# Design review: an antibody Fv against a MafI family immunity protein

The target was the MafI family immunity protein from Demequina activiva.

Target sequence: MMATPDFEEIRGRVRGLLIALGPILSSDEAGEVDELLEHAELGEGLRTLAWLIVEEEKVVAPADIREIESLAVRMGIVDELPPGLSQYGVDDG

Starting Fv, numbered sequentially along its heavy (H:) and light (L:) chains: VH: QVQLQESGPGLVKPSQTLSLTCTVSAYSSSSKYQWNWIRQHPGKGLEWIGYISSGGRTYYNPSLKSRVTISRDTSKNQFSLKLSSVTAADTAVYYCARYPIANGSMSWGQGTTLTVSS VL: DIQMTQSPSSLSASVGDRVTITCRASQNISSNLAWYQQKPGKVPKPLIYSASNLHSGVPSRFSGSGSGTDFTLTISSLQPEDVATYFCHQYYSRSRTFGAGTKLELK

Modelled complex:
């Protein structure tokens, strides 16, 4: 598997998201994303994470939504994000 | 290659509950798949009934939601449809389908014909 | 709910003709549209996903275009094996919907 500095930065940021979202993900959900990251499927990993949030109606911090969106821009996959993702970024406030 | 197979009674009397089961070879609890029921009335188009997500959340066609229950049994690689209070209007070919989120590309079962007749 | 209006409802064409089938969504669905082919007596088969991406194994004479509300399936040169009913399908919302179908017959 080819790796670049950009690749390792992106993998680290997605893994950081996975850690931050750990309290709201099941062990199976987290394991699925982690496995994708381990096999260098970073785009699929990010997309899976975003779709889990919407599909399973997870409530997350707005900062985590912004990180997902920023990474999707960086990776060229914004069009693959689920519709309505930003609605799940809710402050406790 | 995933294979899906519907099973059920073939014939149901009016007012009874239709019960169908989809058995999935190479079943995956992957969060990227949704497990759908779709039907096709004789000579007509496709009508989505509902799905169950890998996390167990259910979503139903609003026109049917009062009569529909979709459930799953991951230990048997199965998911099921119950449709209550059936009438002749529920006569159709019923398909189960695995739906990968984000691309709309379903893997379909073979379909099973259900007839509602007294 | 998002209604999918598909046209025409049926058409006849000759081998080699260019065939165009349209689908209109009642609201913006971005590119979250798929096309399916259903041959007589068979289960539906996916052709196009994300409005324009061909599925593996689908002949290159099939193409899809559009975004937002207006979508088109094109067969550049009709072949006899393309006799089928074609459905569009939106997956933008959880409440999935299909077009009513276009029955394509060989002249």
């Amino acid at each position: 598997m080819m790796a670049t500095p950009d690749f390792e930065e992106i993998r680290g940021r997605v893994r950081g998201l996975l850690i931050a979202l750990g309290p709201i993900l099941s062990s199976d959900e987290a394991g699925e994303v982690d496995e994708l990251l381990e096999h260098a499927e970073l785009g699929e990993g990010l997309r899976t994470l975003a779709w889990l949030i919407v599909e399973e109606e997870k409530v997350v911090a707005p900062a985590d939504i912004r990180e997902i969106e920023s990474l999707a821009v960086r990776m060229g996959i914004v069009d693959e994000l689920p519709p309505g993702l930003s609605q799940y970024g809710v402050d406790d406030g | 290659q995933v294979q899906l197979q519907e099973s059920g009674p073939g014939l149901v009397k009016p007012s009874q509950t239709l019960s169908l089961t989809c058995t999935v070879s190479a079943y995956s609890s992957s969060s990227k798949y949704q497990w759908n029921w779709i039907r096709q009335h004789p000579g007509k188009g496709l009508e989505w009934i509902g799905y169950i997500s890998s996390g167990g959340r259910t979503y139903y066609n609003p026109s049917l939601k009062s009569r529909v229950t979709i459930s799953r049994d991951t230990s048997k690689n199965q998911f099921s449809l119950k449709l209550s209070s059936v009438t002749a209007a529920d006569t159709a070919v019923y398909y189960c389908a695995r739906y990968p989120i984000a691309n709309g590309s379903m893997s379909w079962g073979q379909g099973t014909t259900l007839t509602v007749s007294s | 709910d998002i209604q999918m209006t598909q046209s025409p409802s049926s058409l006849s064409a000759s081998v080699g003709d260019r065939v165009t089938i349209t689908c209109r969504a009642s609201q913006n669905i971005s590119s979250n549209l798929a096309w399916y082919q259903q041959k007589p007596g068979k289960v539906p088969k996916p052709l196009i996903y994300s409005a324009s991406n061909l599925h593996s194994g689908v002949p290159s004479r099939f193409s899809g275009s559009g975004s937002g509300t207006d979508f088109t399936l094109t067969i550049s040169s009709l072949q006899p094996e393309d006799v089928a009913t074609y459905f569009c399908h939106q997956y933008y919302s959880r409440s999935r919907t299909f077009g009513a179908g276009t029955k394509l017959e060989l002249k």

All structures and changes in binding described here came from prediction, and none was measured.

## 1. H:P100D

The first edit put aspartate in place of H:Pro100, a CDR-H3 residue with no lasting target contact. Predicted binding after H:P100D was greatly reduced, and the starting design remained the template for further edits. The variant could not be placed reliably on the target. Contacts did not explain this, though proline's rigid ring may have shaped the loop.

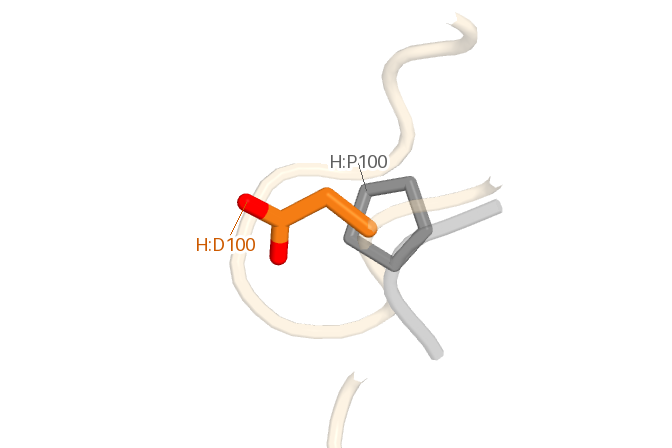
H:P100D overlaid on the template, with the old side chain gray and the new one orange; target residues, blue in close-ups, were too distant to draw. Here and below, any dashes link polar atoms that lie close in one sampled model; the discussion ignores those that don't recur across predictions.

## 2. H:R57W

Tryptophan replaced H:Arg57 in CDR-H2, which lay against target Glu56 and Glu57, hydrogen-bonding to the backbone of the former and forming a salt bridge with the latter. Carrying H:R57W, the modelled complex appeared far less stable than the template. No dependable binding mode emerged, plausibly because a neutral, bulky ring was a poor substitute for a positive charge beside these glutamates.

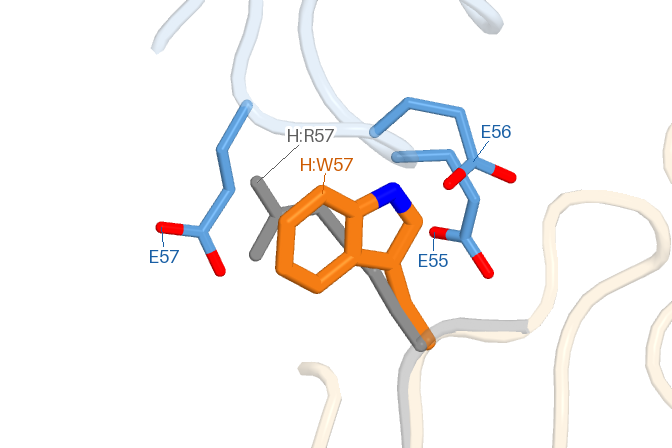
H:R57W overlaid on the template, with target Glu55, Glu56 and Glu57.

## 3. H:G55D

This design introduced aspartate at H:Gly55, whose backbone hydrogen-bonded to target Glu56 from CDR-H2. With H:G55D, predicted binding suffered badly. The Fv's position became uncertain. The new carboxylate may have repelled Glu56, or the turn may have needed glycine's backbone freedom.

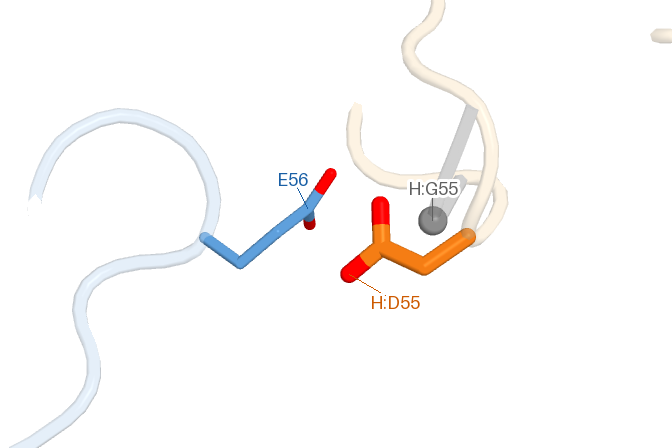
H:G55D overlaid on the template, with target Glu56.

## 4. L:R94S

L:Arg94 in CDR-L3, which hydrogen-bonded to the backbone of target Val54, was shortened to serine. Computed affinity decreased sharply relative to the template. The model gave no trustworthy arrangement of the complex. Serine probably lacked the reach for that bond, and it offered no charge to complement the acidic surface nearby.

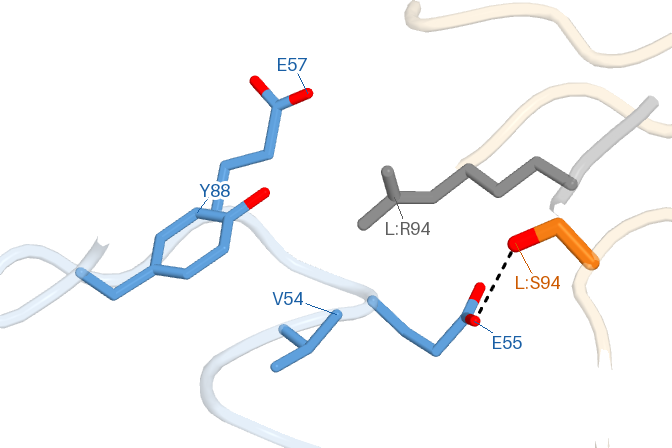
L:R94S with target Val54, Glu55, Glu57 and Tyr88.

## 5. H:K32N

Asparagine replaced H:Lys32, the CDR-H1 residue that formed a salt bridge with target Glu44. Binding after H:K32N was predicted to be much weaker. No new contacts could be assigned with confidence. A short polar amide presumably gave up the salt bridge without supplying anything in return.

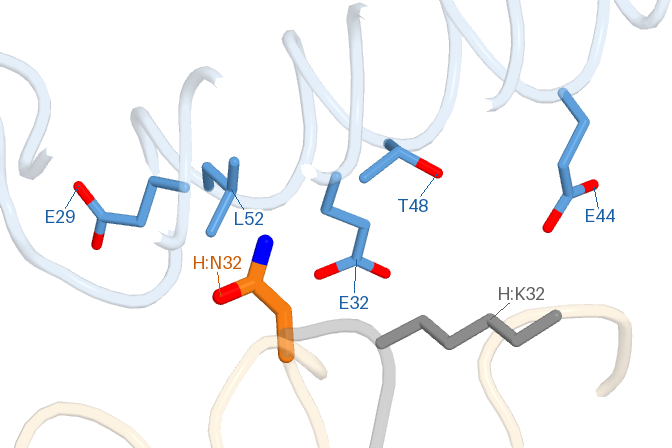
H:K32N overlaid on the template, with target Glu32, Glu44 and Thr48 among the residues drawn.

## 6. H:Q34Y and L:Y92M

H:Gln34, which hydrogen-bonded to and rested against target Glu55, became tyrosine, while L:Tyr92, which lay on target Pro83, became methionine. With both edits, the computed complex appeared much less stable than the template. Its geometry was unresolved. Crowding at Glu55 or loss of the aromatic contact with proline could have been responsible, but the edits were not tested separately.

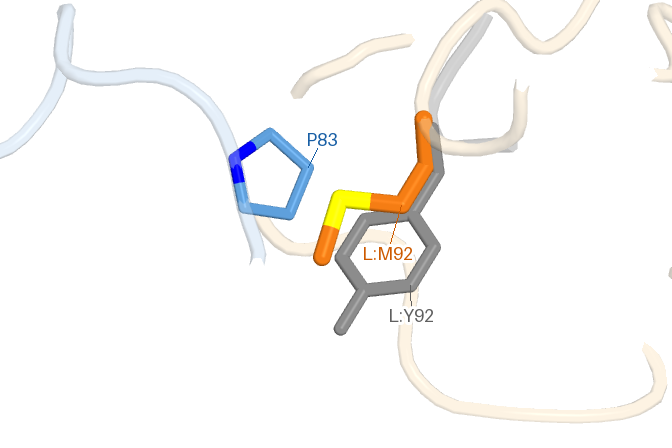
L:Y92M overlaid on the template, with target Pro83.

## 7. H:Q34Y, H:S53R and H:A102F

Three side chains were enlarged together. H:Gln34 had hydrogen-bonded to target Glu55, H:Ser53 had touched Glu55 and bonded to Glu56, and H:Ala102 had sat against Arg47 and Trp51. Predicted binding suffered heavily, and no convincing placement was found. The added bulk may not have fitted against the target helix. H:Q34Y was shared with design 6, which made it a suspect without isolating it.

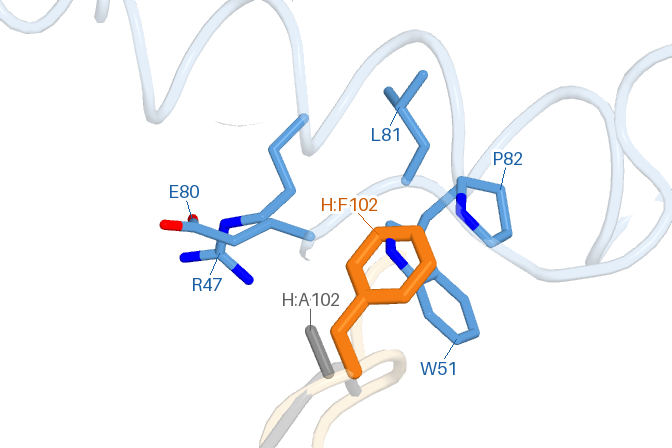
H:A102F overlaid on the template, with target Arg47, Trp51, Glu80, Leu81 and Pro82.

## 8. H:S53G and H:G55I

In CDR-H2, H:Ser53 became glycine and H:Gly55 became isoleucine. Both had hydrogen-bonded to target Glu56, and the serine also touched Glu55. Expected affinity fell far below that of the template. The model settled on no clear complex. Removing a hydroxyl while putting a branched residue into the turn may have disrupted the loop's hold on Glu56.

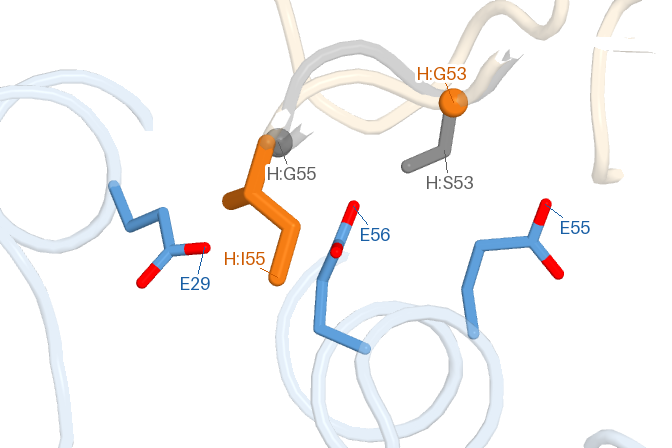
H:S53G and H:G55I overlaid on the template, with target Glu29, Glu55 and Glu56.

## 9. H:S31A, H:S53T and H:I101F

Each heavy-chain CDR received an edit. H:Ser31 had hydrogen-bonded to target Glu32 through both side chain and backbone, and touched Leu52. H:Ser53 had contacted Glu55 and bonded to Glu56, while H:Ile101 had met Trp51 and made a backbone hydrogen bond to Arg47. Predicted binding after these edits improved, and this design became the template.

H:Ala31 kept the backbone bond to Glu32 and touched Glu29. H:Thr53 kept the bond to Glu56 and rested against it. H:Phe101 gave up the Arg47 bond but spread across Trp51, Leu52 and Glu55. Broader packing may have helped, although no single edit could be credited.

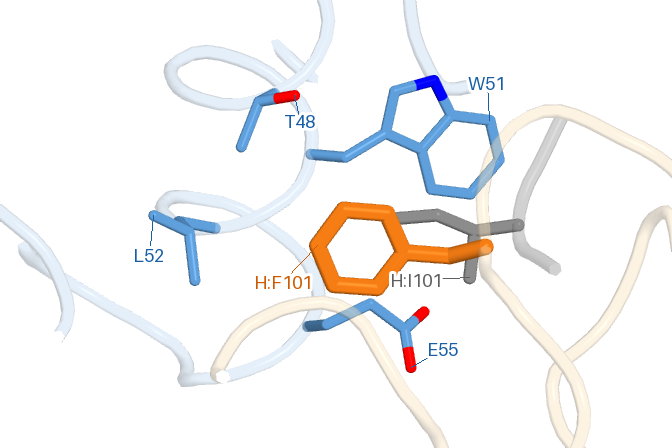
H:I101F with target Thr48, Trp51, Leu52 and Glu55.

## 10. L:R94P

Proline replaced L:Arg94, which now hydrogen-bonded to target Tyr88 as well as the Val54 backbone. Carrying L:R94P, the modelled complex appeared far less stable than the template. As with serine, no reliable binding mode remained. Both results suggested a need for arginine's long, charged hydrogen-bond donor, and proline may also have distorted the loop.

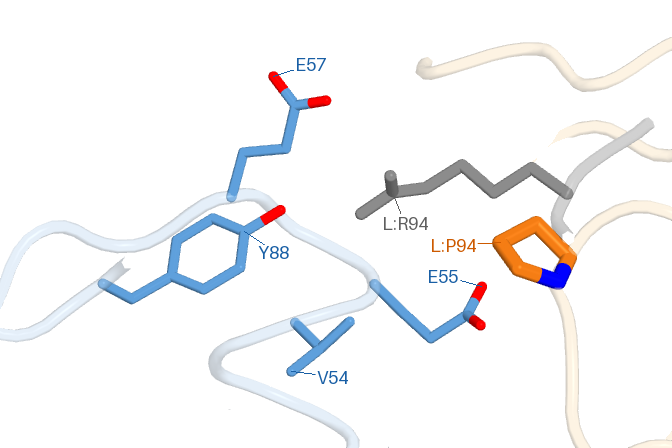
L:R94P with target Val54, Glu55, Glu57 and Tyr88.

## 11. H:K32I

H:Lys32, still paired with target Glu44, was changed to isoleucine. With H:K32I, computed binding improved, and the edit was carried forward.

The salt bridge was gone, but H:Ile32 nestled against target Glu32 and Thr48 and bonded to Glu32 through its backbone. Elsewhere, H:Ala31 reached Asp28, H:Phe101 reached Glu56, and H:Ala102 traded Trp51 for Thr48. Nonpolar packing apparently repaid the lost charge in a way asparagine had not, although asparagine was tried on an earlier template.

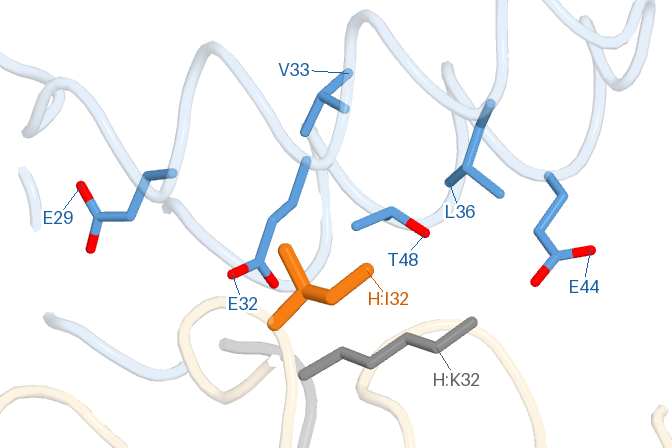
H:K32I with target Glu29, Glu32, Val33, Leu36, Glu44 and Thr48.

## 12. L:N32D

L:Asn32 in CDR-L1, which rested on target Trp51, became the similarly sized but negative aspartate. Predicted affinity decreased steeply against the template.

L:Asp32 left Trp51 and only grazed target Asp79. The backbone bonds from H:Ser30 and H:Ile32 to Glu32 also disappeared, as did the contact of H:Phe101 with Glu56. Repulsion from Asp79 and Glu80 may have shifted the whole Fv.

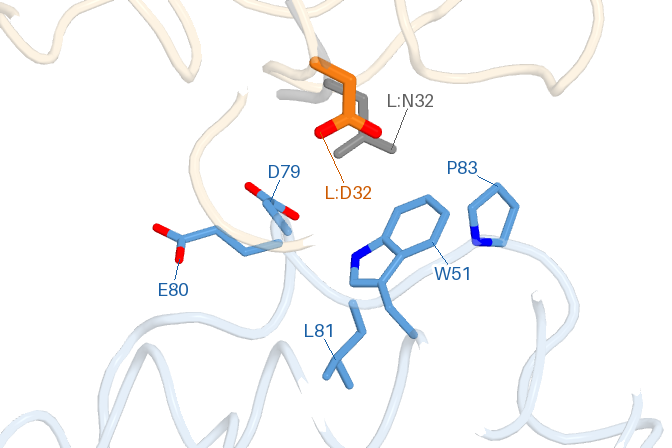
L:N32D with target Trp51, Asp79, Glu80, Leu81 and Pro83.

## 13. H:A31S, H:T53S and H:F101L

This design restored two starting serines and put leucine at H:101. In the template, H:Ala31 contacted target Asp28, Glu29 and Glu32, H:Thr53 held Glu56, and H:Phe101 spanned Trp51, Leu52, Glu55 and Glu56. Modelled binding after the edits was greatly reduced.

The serines kept the hydrogen bonds at their positions but lost the packing, and H:Leu101 reached only Trp51. H:Ser30 and H:Ile32 lost their backbone bonds to Glu32. Thinner packing at all three edited sites probably outweighed gains elsewhere, such as H:Ile32 meeting Leu52.

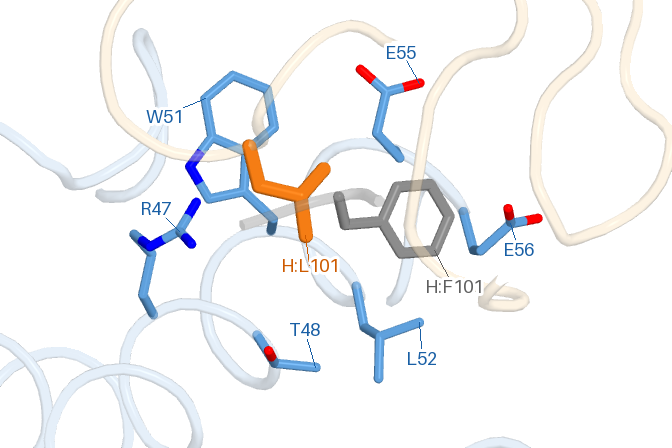
H:F101L with target Arg47, Thr48, Trp51, Leu52, Glu55 and Glu56.

## 14. L:N32L

Leucine replaced L:Asn32, the light-chain neighbour of target Trp51. Carrying L:N32L, the predicted complex appeared more stable than the template and took its place. L:Leu32 kept the Trp51 contact and added one with target Glu80. A neutral, hydrophobic side chain likely suited the indole ring while avoiding the repulsion inferred for aspartate.

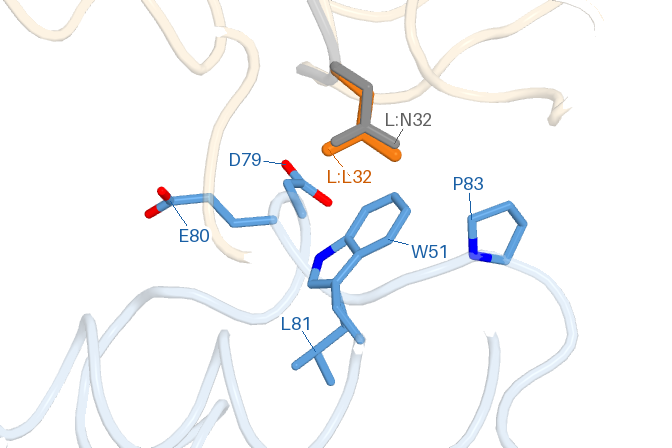
L:N32L with target Trp51, Asp79, Glu80, Leu81 and Pro83.

## 15. H:S29Y

H:Ser29, which lay against target Glu32 in CDR-H1, was enlarged to tyrosine. Predicted binding was essentially unaffected, and the template kept serine. H:Tyr29 touched the same glutamate and found no new partner, suggesting that there was room for a ring here but little use for one.

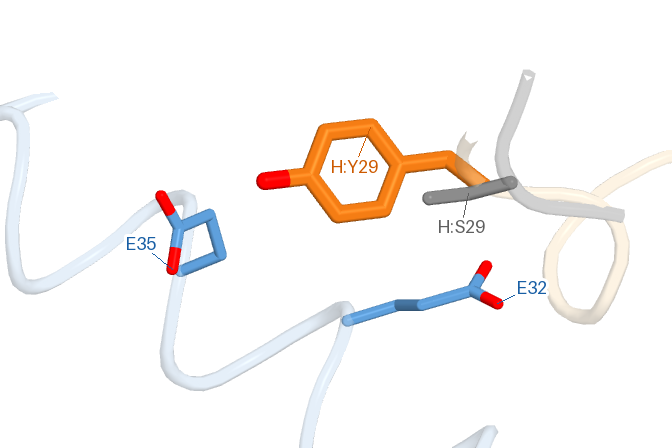
H:S29Y with target Glu32 and Glu35.

## 16. H:F101I and L:N53S

H:Phe101, which covered target Trp51, Leu52, Glu55 and Glu56, returned to isoleucine. L:Asn53 in CDR-L2, in marginal contact with Glu80, became serine. Computed affinity increased over the template, and both edits were carried forward.

H:Ile101 now lay against Thr48, Trp51, Leu52 and Glu55, a wider patch than it had covered at the start. H:Ala102 regained Trp51, H:Tyr51 lost its packing against Glu55, and L:Ser53 made no persistent contact. Isoleucine may have fitted better once its surroundings had changed, but its effect could not be separated from that of the light-chain edit.

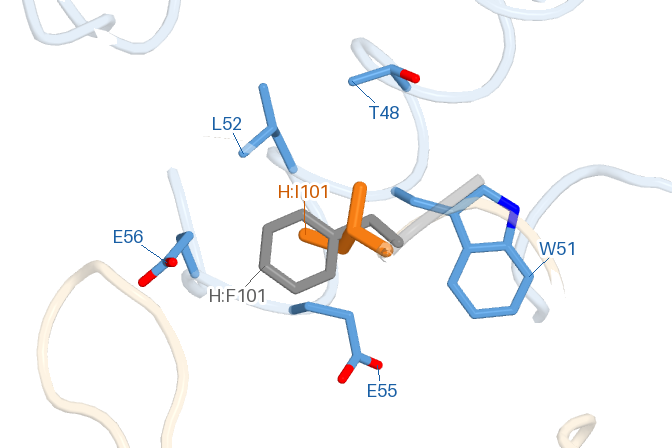
H:F101I with target Thr48, Trp51, Leu52, Glu55 and Glu56.

## 17. H:Y59G, H:A102I and H:N103L

Glycine replaced H:Tyr59, which hydrogen-bonded to target Glu57 and the Glu55 backbone. In CDR-H3, isoleucine replaced H:Ala102, which met Arg47 and Trp51, and leucine replaced H:Asn103, which only brushed Glu44. Binding after these edits was predicted to be far weaker than the template's.

H:Gly59 had no stable contact, H:Ile102 met Arg47 and Thr48 but not Trp51, and H:Leu103 remained peripheral. H:Ser30 and H:Ile32 lost their backbone bonds to Glu32. The extra hydrophobic bulk apparently did not compensate for the missing tyrosine bonds, and may itself have displaced the loops.

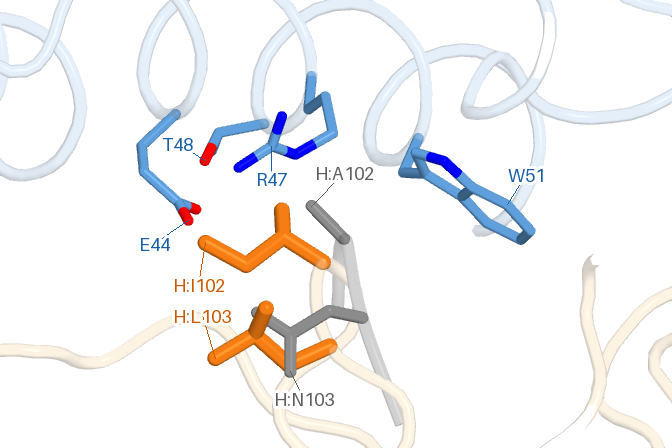
H:A102I and H:N103L with target Glu44, Arg47, Thr48 and Trp51.

## 18. H:Y51M and L:S31K

H:Tyr51, a hydrogen-bond partner of target Glu55, became methionine, and L:Ser31, which rested on target Asp79, became lysine. Carrying both, the modelled complex appeared less stable than the template, and neither edit was kept.

H:Met51 scarcely reached Glu55. L:Lys31 stayed against Asp79 and added a backbone-to-backbone hydrogen bond, but no salt bridge. L:Arg94 lost the salt bridge it had by then formed with Glu55, and H:Ser30 bonded to Glu32 through its side chain instead of its backbone. A weakened network around Glu55 was a plausible cause, though neither edit was tried alone.

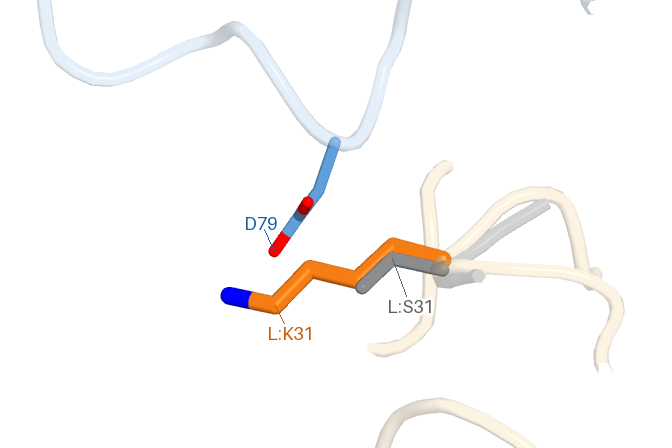
L:S31K with target Asp79.

## The best design and what the predictions favored

Design 16 was the best overall and was predicted to bind far better than the start. It carried H:S31A, H:K32I, H:S53T, L:N32L and L:N53S, with H:101 back at its original isoleucine.

Final sequence: VH: QVQLQESGPGLVKPSQTLSLTCTVSAYSSSAIYQWNWIRQHPGKGLEWIGYITSGGRTYYNPSLKSRVTISRDTSKNQFSLKLSSVTAADTAVYYCARYPIANGSMSWGQGTTLTVSS VL: DIQMTQSPSSLSASVGDRVTITCRASQNISSLLAWYQQKPGKVPKPLIYSASSLHSGVPSRFSGSGSGTDFTLTISSLQPEDVATYFCHQYYSRSRTFGAGTKLELK

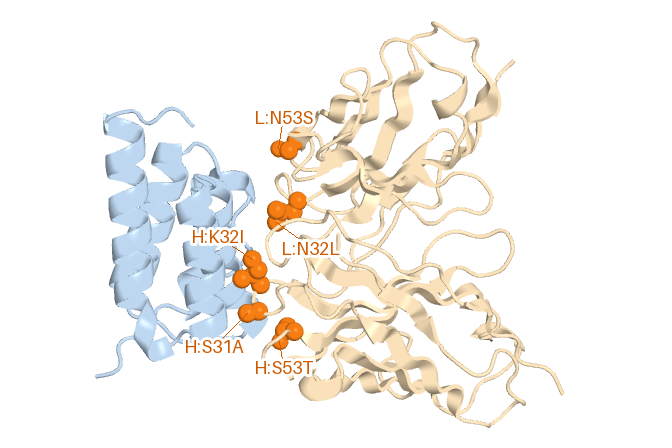
The final complex, with the target pale blue, the binder pale orange and side chains that differed from the start as orange spheres.

The predictions favored hydrogen-bond donors and positive charge around the target's acidic run of Glu55, Glu56 and Glu57. H:Gln34, H:Tyr51, L:Arg94 and L:Arg96 surrounded Glu55. H:Thr53 and the backbones of H:Ser54 and H:Gly55 held Glu56, while H:Arg57 and H:Tyr59 engaged Glu57. Single edits most directly supported keeping H:Gly55, H:Arg57 and L:Arg94, along with H:Pro100, which had no steady target contact.

Around target Trp51 and Thr48, they favored nonpolar side chains of modest size. H:Ile32 and L:Leu32 each improved predicted binding as a single edit, whereas the evidence for H:Ile101 and a small H:Ala102 came from combinations. L:Tyr91 on Trp51 and L:Tyr92 on Pro83 extended this packing. They also favored a CDR-H1 seated with its backbone bonded to target Glu32, an arrangement that several weaker designs partly lost.

The predictions argued against aspartate facing the acidic patches, as at H:55 and L:32, against enlarging several interface residues at once, and against removing a polar contact without gaining packing in exchange.